# Swapping residues in a minibinder against methylmalonyl-CoA epimerase

The starting design is an 81-residue minibinder that rests its second and third helices, and the loop between them, against a bacterial methylmalonyl-CoA epimerase. All structures and binding effects here come from computation, not from measurement.

Target sequence: MKPMRLHHVGIIMPSMEKAEAFMDQFRLETDYMEYVEAYHAHCLFTKYGKDESPVELIIPTEGVLTEFRNGKGGLHHIAFEVEDVEKARREFEDKGLEMLEKEAVPGAGGIIVNFLRPRYGFGVLVEFVEQKN

Starting design: MSKNLTLAEVIEQAKALREEYEAEDDPNDLDIMDALFELVEAYNAHVKDPSRKITLQELANDIGAGIGYLIRQAEALKAAQ

Structure prediction before any mutation:
Amino acid sequence: MKPMRLHHVGIIMPSMEKAEAFMDQFRLETDYMEYVEAYHAHCLFTKYGKDESPVELIIPTEGVLTEFRNGKGGLHHIAFEVEDVEKARREFEDKGLEMLEKEAVPGAGGIIVNFLRPRYGFGVLVEFVEQKN
Amino acid sequence: MSKNLTLAEVIEQAKALREEYEAEDDPNDLDIMDALFELVEAYNAHVKDPSRKITLQELANDIGAGIGYLIRQAEALKAAQ
Repeated sequence: MKPMRLHHVGIIMPSMEKAEAFMDQFRLETDYMEYVEAYHAHCLFTKYGKDESPVELIIPTEGVLTEFRNGKGGLHHIAFEVEDVEKARREFEDKGLEMLEKEAVPGAGGIIVNFLRPRYGFGVLVEFVEQKN
Repeated sequence: MSKNLTLAEVIEQAKALREEYEAEDDPNDLDIMDALFELVEAYNAHVKDPSRKITLQELANDIGAGIGYLIRQAEALKAAQ
């Protein structure tokens, strides 16, 4: 039985300037960026190598995410890769581990996602990601 | 059960939850977070435009900001009715 593969880590950044400074400091480059209307935020994924995982920098423009940690931003969630998010949801829920969404939702860059309720993630917001293509 | 709450009841319960949160030593209290999620679902049942619903993932990991935001959104929706 293999461990679940880490897909990415999500970090709230209070501004694009801060996101750019973060990437410069750690020698990261933008792979793609997409505005996600449901979060009122730019979601930026960094480039990564074959055995690496990207960082997702989330830059909210309005709404509750602008208030995250009193506007300071910070670590928001971790994400594990799965082959089929809806199958993962059914398997977890059969064990009593409820997810946030009843059906998988689209994320930036064509991914399909759902989240484990934080109660079952030991206080961590845990995302499951299905990569389309 | 929070699923059938009116907007007035959501506001009242969210304000009570905020007082409980402010008295709590643990800013990541999972029982308070679960209660917040239930109130958000009750709020969302009143929202007709899906783009105006509060998503649970945008509330996660900051209970205080989430409670405050829920109160403001519910008050605004109630005032618009």

On binder helix 2, D31, D34 and E41 form salt bridges with target R117 or R119, while F37 lies against target L100 and P118. Binder loop residues 56 to 62 cross a largely hydrophobic surface that includes target Y39, V64, L65, F68 and F115. From helix 3, binder Y69 meets target G63 and V64, and binder R72 pairs with target E67.

## D62Y

Binder D62, in the loop, touches target F68 and hydrogen-bonds to the backbone of target R69. With tyrosine here, predicted affinity falls. The mutant has no reliable pose, so crowding by the ring is only a guess.

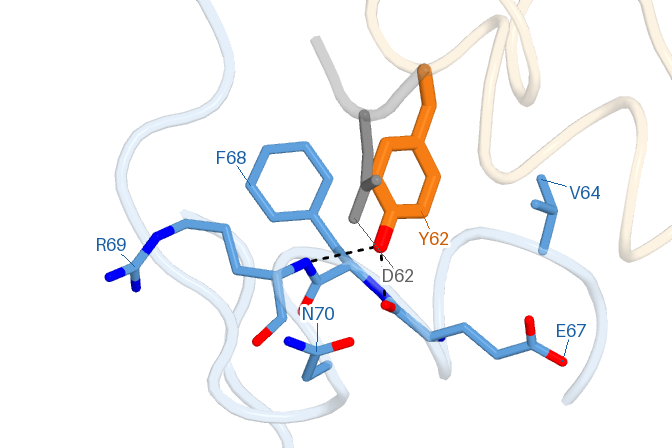
D62Y, with the old side chain in gray, the new one in orange, and target V64, E67, F68, R69 and N70 in blue. The close-ups each come from a single predicted structure, whose polar contacts are dashed; a bond that most other predictions lack is treated as absent in the text.

## G66A

This swap adds a methyl group to binder G66, which grazes target V64 from helix 3. The predicted effect is negative, and the binder's placement becomes uncertain. Alanine usually suits a helix, but there may be no room for it here.

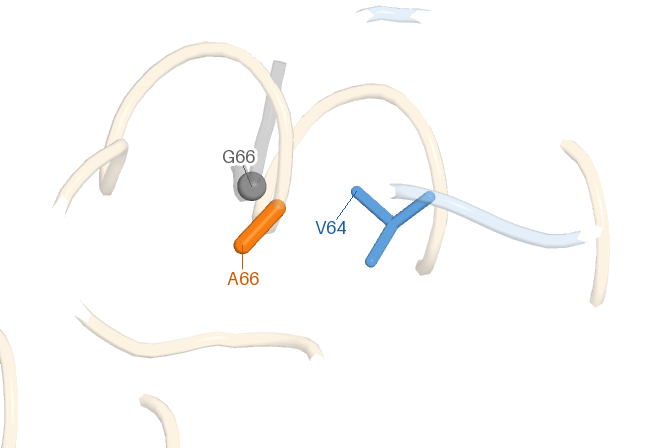
G66A beside target V64.

## E38F

Binder E38, on helix 2, has no lasting contact with the target. When it becomes phenylalanine, predicted affinity falls sharply. No dependable pose emerges, so contacts cannot explain the loss.

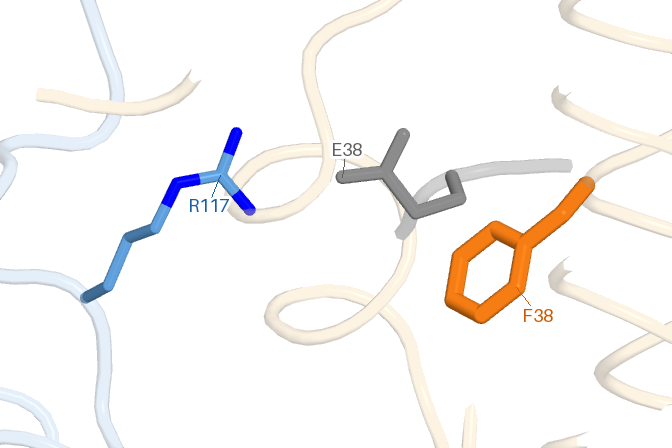
E38F, laid onto the earlier design's pose, with target R117.

## D62L

Leucine now replaces binder D62, the aspartate that meets target F68 and the R69 backbone. Predicted affinity is about level, and the starting design remains the running best. Leucine loses the hydrogen bond but nestles against target V64, L65 and F68. That looks like an even trade, which the larger tyrosine may be unable to make.

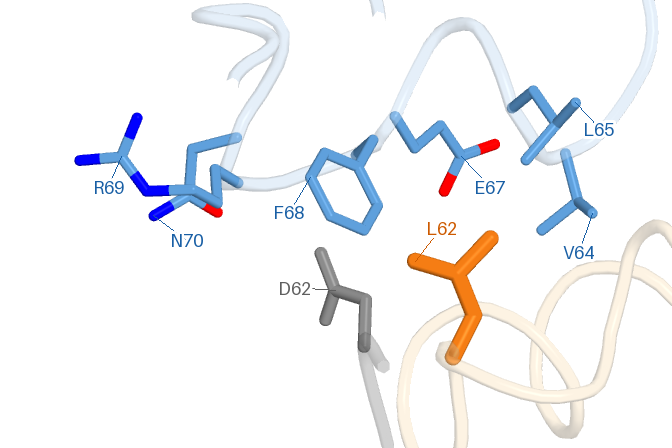
D62L among target V64, L65, F68 and R69.

## Q57I

Binder Q57 lies in the loop against target Y39 and F115. Swapping it for isoleucine has an essentially neutral predicted effect and is not kept. Isoleucine touches the same rings, suggesting that hydrophobicity without further reach adds little.

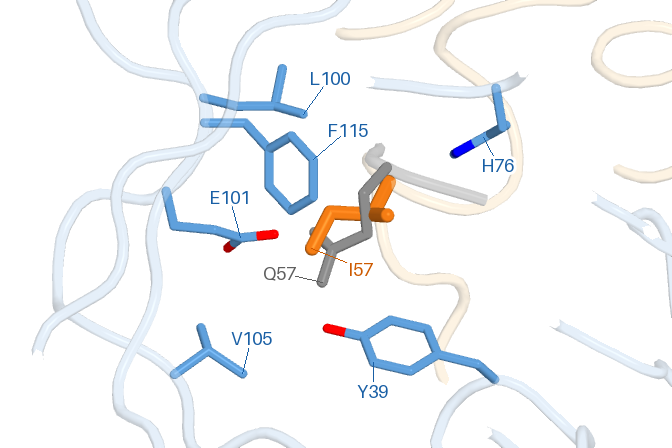
Q57I near target Y39, H76 and F115.

## Q57F

The same glutamine, next to target Y39 and F115, becomes phenylalanine. Predicted affinity rises, making this mutant the running best. The ring keeps both partners and also reaches target L65, H76, H77 and L125, probably filling a recess that glutamine and isoleucine leave open.

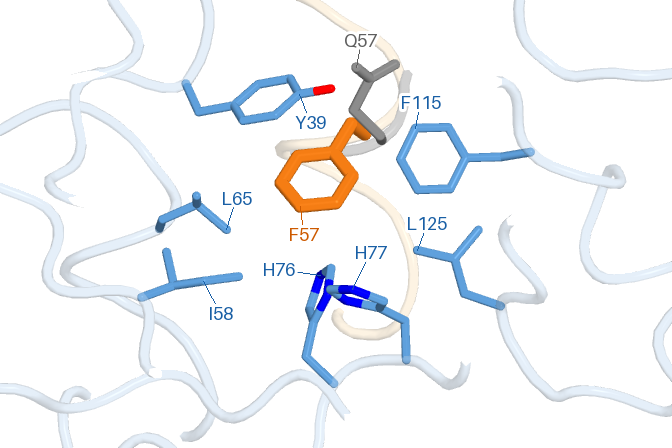
Q57F with target Y39, L65, H76, H77, F115 and L125.

## L30Q

In the running best, binder L30 on helix 2 leans on target P118 and R119. Glutamine has a positive predicted effect and is carried forward.

Q30 retains that packing and adds hydrogen bonds with target R119, one using its own backbone and one the arginine's. A polar side chain plausibly suits this charged edge. Nearby, target R117 changes salt-bridge partner from binder E41 to D34, and binder M33 leaves target P118.

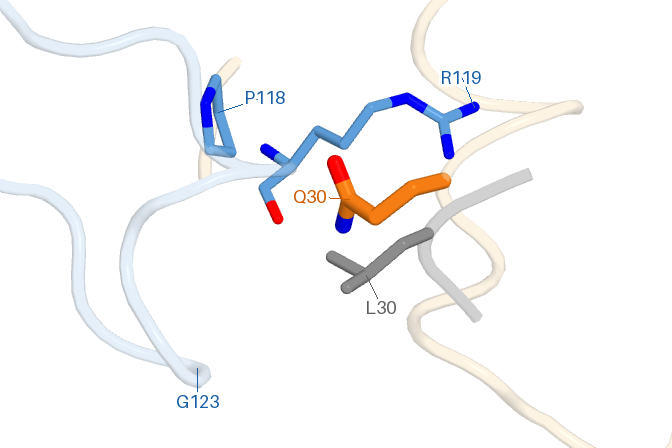
L30Q with target P118, R119 and G123.

## T55L+E58Y

Both swaps are in the binder's loop. T55 touches target A38 and hydrogen-bonds to its backbone, while E58 hydrogen-bonds to target H40 and rests on target V64 and L65. Predicted affinity rises, and both swaps join the running best.

L55 now meets target E101 and V105. Y58 spreads over target Y39, H40, V64 and L65 and hydrogen-bonds to the V64 backbone. The loop seems to reseat: the backbones of binder L56 and F57 bond to target E101, and F57 leaves target H76, H77 and L125. Broader packing and these new bonds may explain the gain, but neither swap can be credited alone.

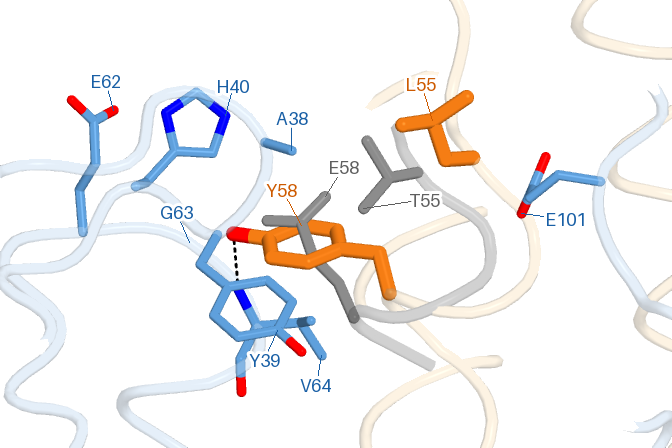
T55L+E58Y with target A38, Y39, H40, V64 and E101.

## F57H+A65E

Binder F57, now against target A38, Y39, E101, V105 and F115, becomes histidine. Binder A65, which brushes target V64 and E67 from helix 3, becomes glutamate. The predicted effect is strongly negative.

H57 gains a hydrogen bond to target E101 but packs only against Y39 and F115, and binder E65 sits against target E67. Repulsion between these last two acids is a plausible cause, though the swaps' effects cannot be separated.

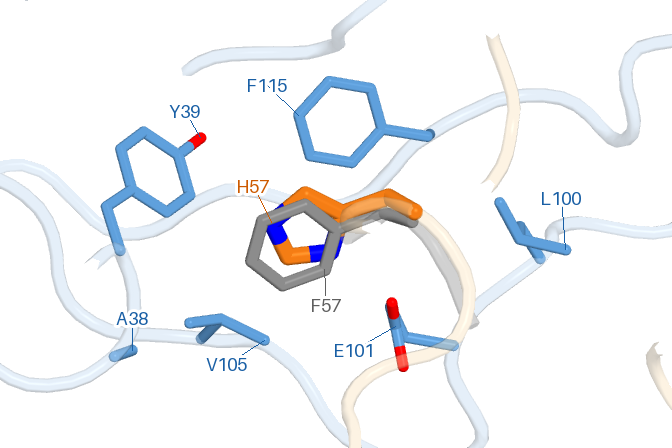
F57H with target A38, Y39, E101, V105 and F115.

## F57S

Serine removes the ring of binder F57 from its place among target A38, Y39, E101, V105 and F115. Predicted affinity rises, and this mutant takes over as the running best.

S57 hydrogen-bonds to target Y39 and E101, keeps the backbone bond to E101 and still touches F115. The best residue here probably depends on its neighbors. Phenylalanine helps while it reaches the recess, but once the loop lies against target E101, a small hydroxyl appears to fit better.

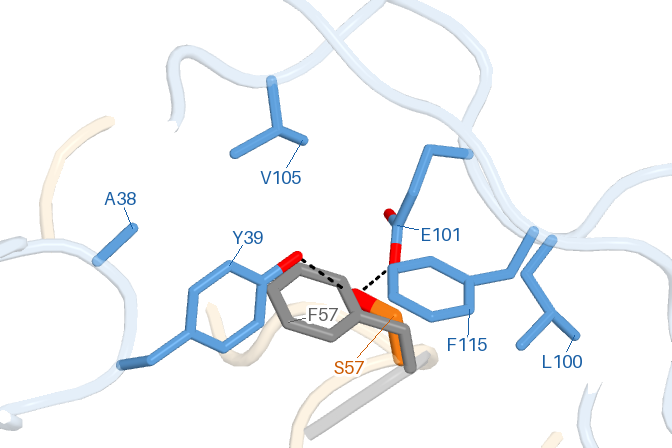
F57S with target Y39, E101 and F115.

## D34E+R72K

Both swaps preserve charge. Binder D34 forms salt bridges with target R117 and R119, and binder R72 forms one with target E67. Predicted affinity falls steeply.

E34 touches both arginines but bridges only to R117, K72 has no steady partner, and binder Q30 loses its backbone's bond to target R119. Side-chain length and shape seem to matter beyond charge, although either swap could carry most of the cost.

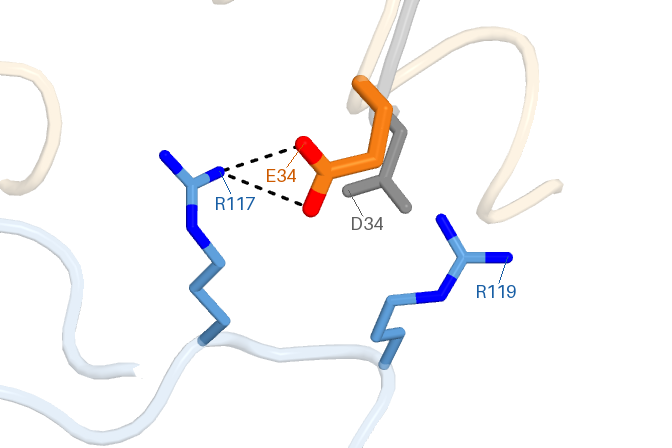
D34E with target R117 and R119.

## N28S

Binder N28, in the loop before helix 2, only skims target G123. Serine here has a large negative predicted effect. S28 makes no stable contact, and the bond from binder Q30's backbone to target R119 disappears. Asparagine may help shape the start of the helix, since its own contact hardly explains such a loss.

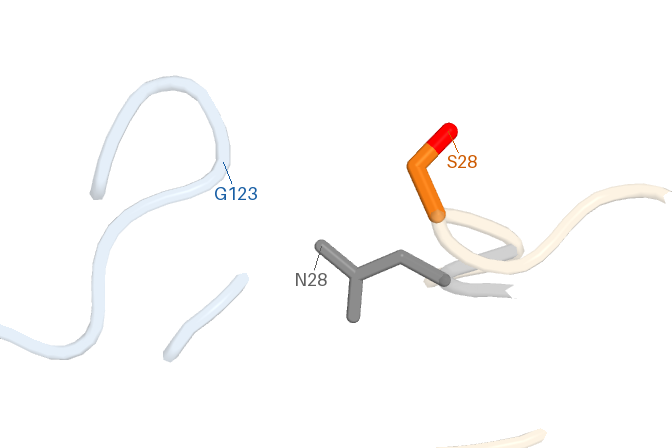
N28S near target G123.

## D31A

Alanine replaces binder D31, a helix 2 salt-bridge partner of target R119. Predicted affinity falls a long way. A31 holds no contact, and binder Q30 loses both its packing with target P118 and its backbone's bond to R119. The aspartate likely positions the arginine for neighboring interactions as well as pairing with its charge.

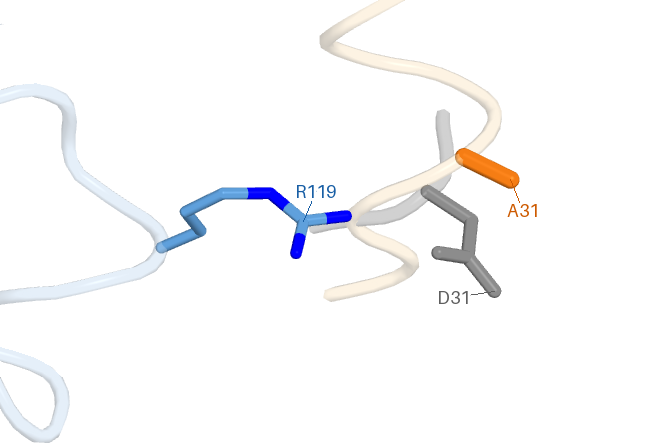
D31A beside target R119.

## N28E

This mutant puts glutamate in place of binder N28, at the fringe of target G123. The predicted effect is negative. E28 finds no lasting partner, and farther off, binder D62 lets go of target F68 and R69. Together with the serine result, this suggests a structural role for asparagine.

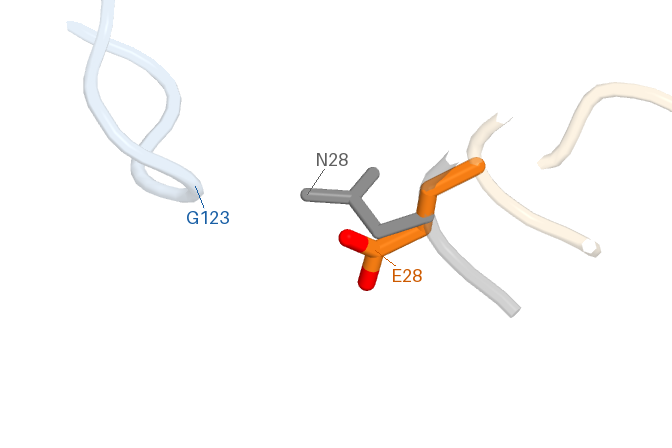
N28E near target G123.

## A65L

Binder A65, lightly touching target V64 and E67, grows into leucine. Predicted affinity falls. The leucine presses on target E67, while binder S57 loses its side-chain bond to target E101 and binder D62 leaves target F68. The added bulk may nudge the loop out of place.

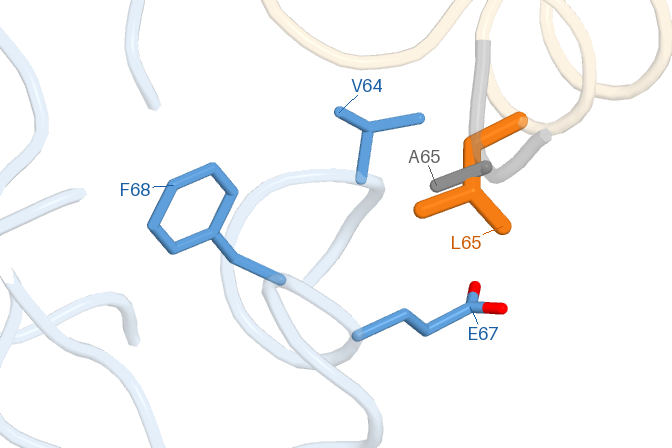
A65L with target V64, E67 and F68.

## L55Y+Y69V

Binder L55 sits against target Y39, E101 and V105, and binder Y69 against target V64. With tyrosine and valine in their respective places, the predicted effect is heavily negative.

Y55 exchanges target Y39 for A38, V69 still touches target V64, and binder S57 loses its side-chain bonds to target Y39 and E101. Disruption of those bonds may be the cause, but it cannot be assigned to one swap.

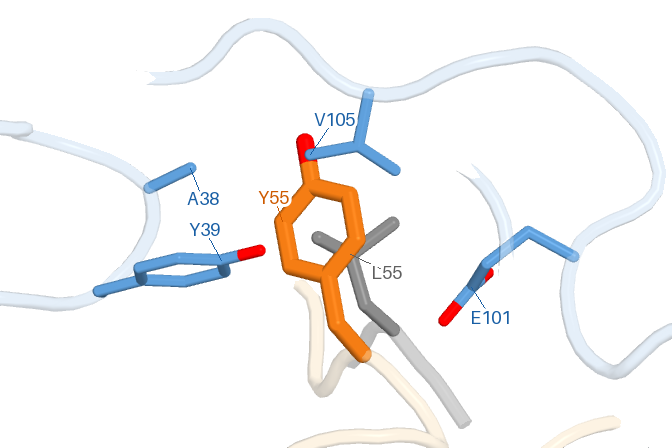
L55Y with target A38, Y39, E101 and V105.

## A65G

Glycine removes the methyl group of binder A65, which lies just within reach of target V64 and E67. Predicted affinity falls sharply. G65 has no steady contact, binder L55 leaves target E101 and V105, and binder L56 loses its backbone bond to target E101. Glycine may loosen helix 3. Given the leucine result, this position seems to suit a residue that is both small and helix-forming.

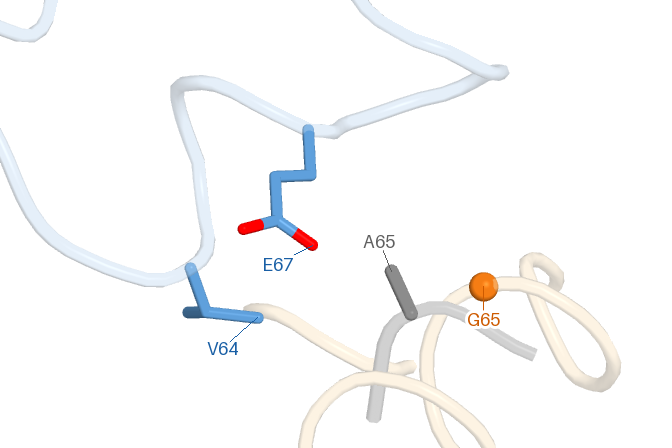
A65G with target V64 and E67.

## The overall best design and what the target wants

The best design is L30Q+T55L+Q57S+E58Y, with predicted affinity far above the start and a confidently modelled interface.

Final sequence: MSKNLTLAEVIEQAKALREEYEAEDDPNDQDIMDALFELVEAYNAHVKDPSRKILLSYLANDIGAGIGYLIRQAEALKAAQ

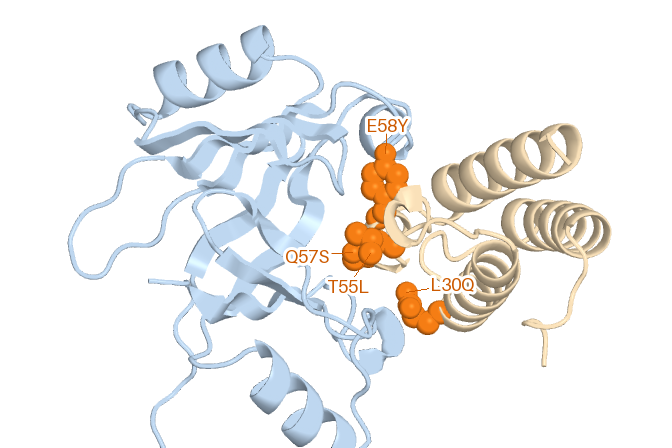
The final complex, with the target pale blue, the binder pale orange, and side chains that differ from the start as orange spheres.

Around target R117 and R119, the predictions favor a polar network: aspartates at binder positions 31 and 34 for salt bridges, and glutamine at 30 for hydrogen bonds. Alongside them, binder F37 covers target L100 and P118.

In the binder's loop, they favor leucine at 55 together with tyrosine at 58, packing around target Y39, V64 and V105 while the loop backbone bonds to target E101. In that setting, position 57 does best as a small hydrogen-bonding serine, and position 62 accepts aspartate or leucine in the starting context. On helix 3, the favored binder keeps A65 and G66 small, with Y69 on target V64 and R72 paired with target E67, though those last two are never swapped alone.

The predictions argue against removing binder D31's charge, replacing N28 with serine or glutamate, adding bulk at 65 or 66, and placing glycine at 65, phenylalanine at 38 or tyrosine at 62. They also call for care with swaps that look harmless, because neither conserving charge nor choosing a residue with little target contact protects predicted affinity here.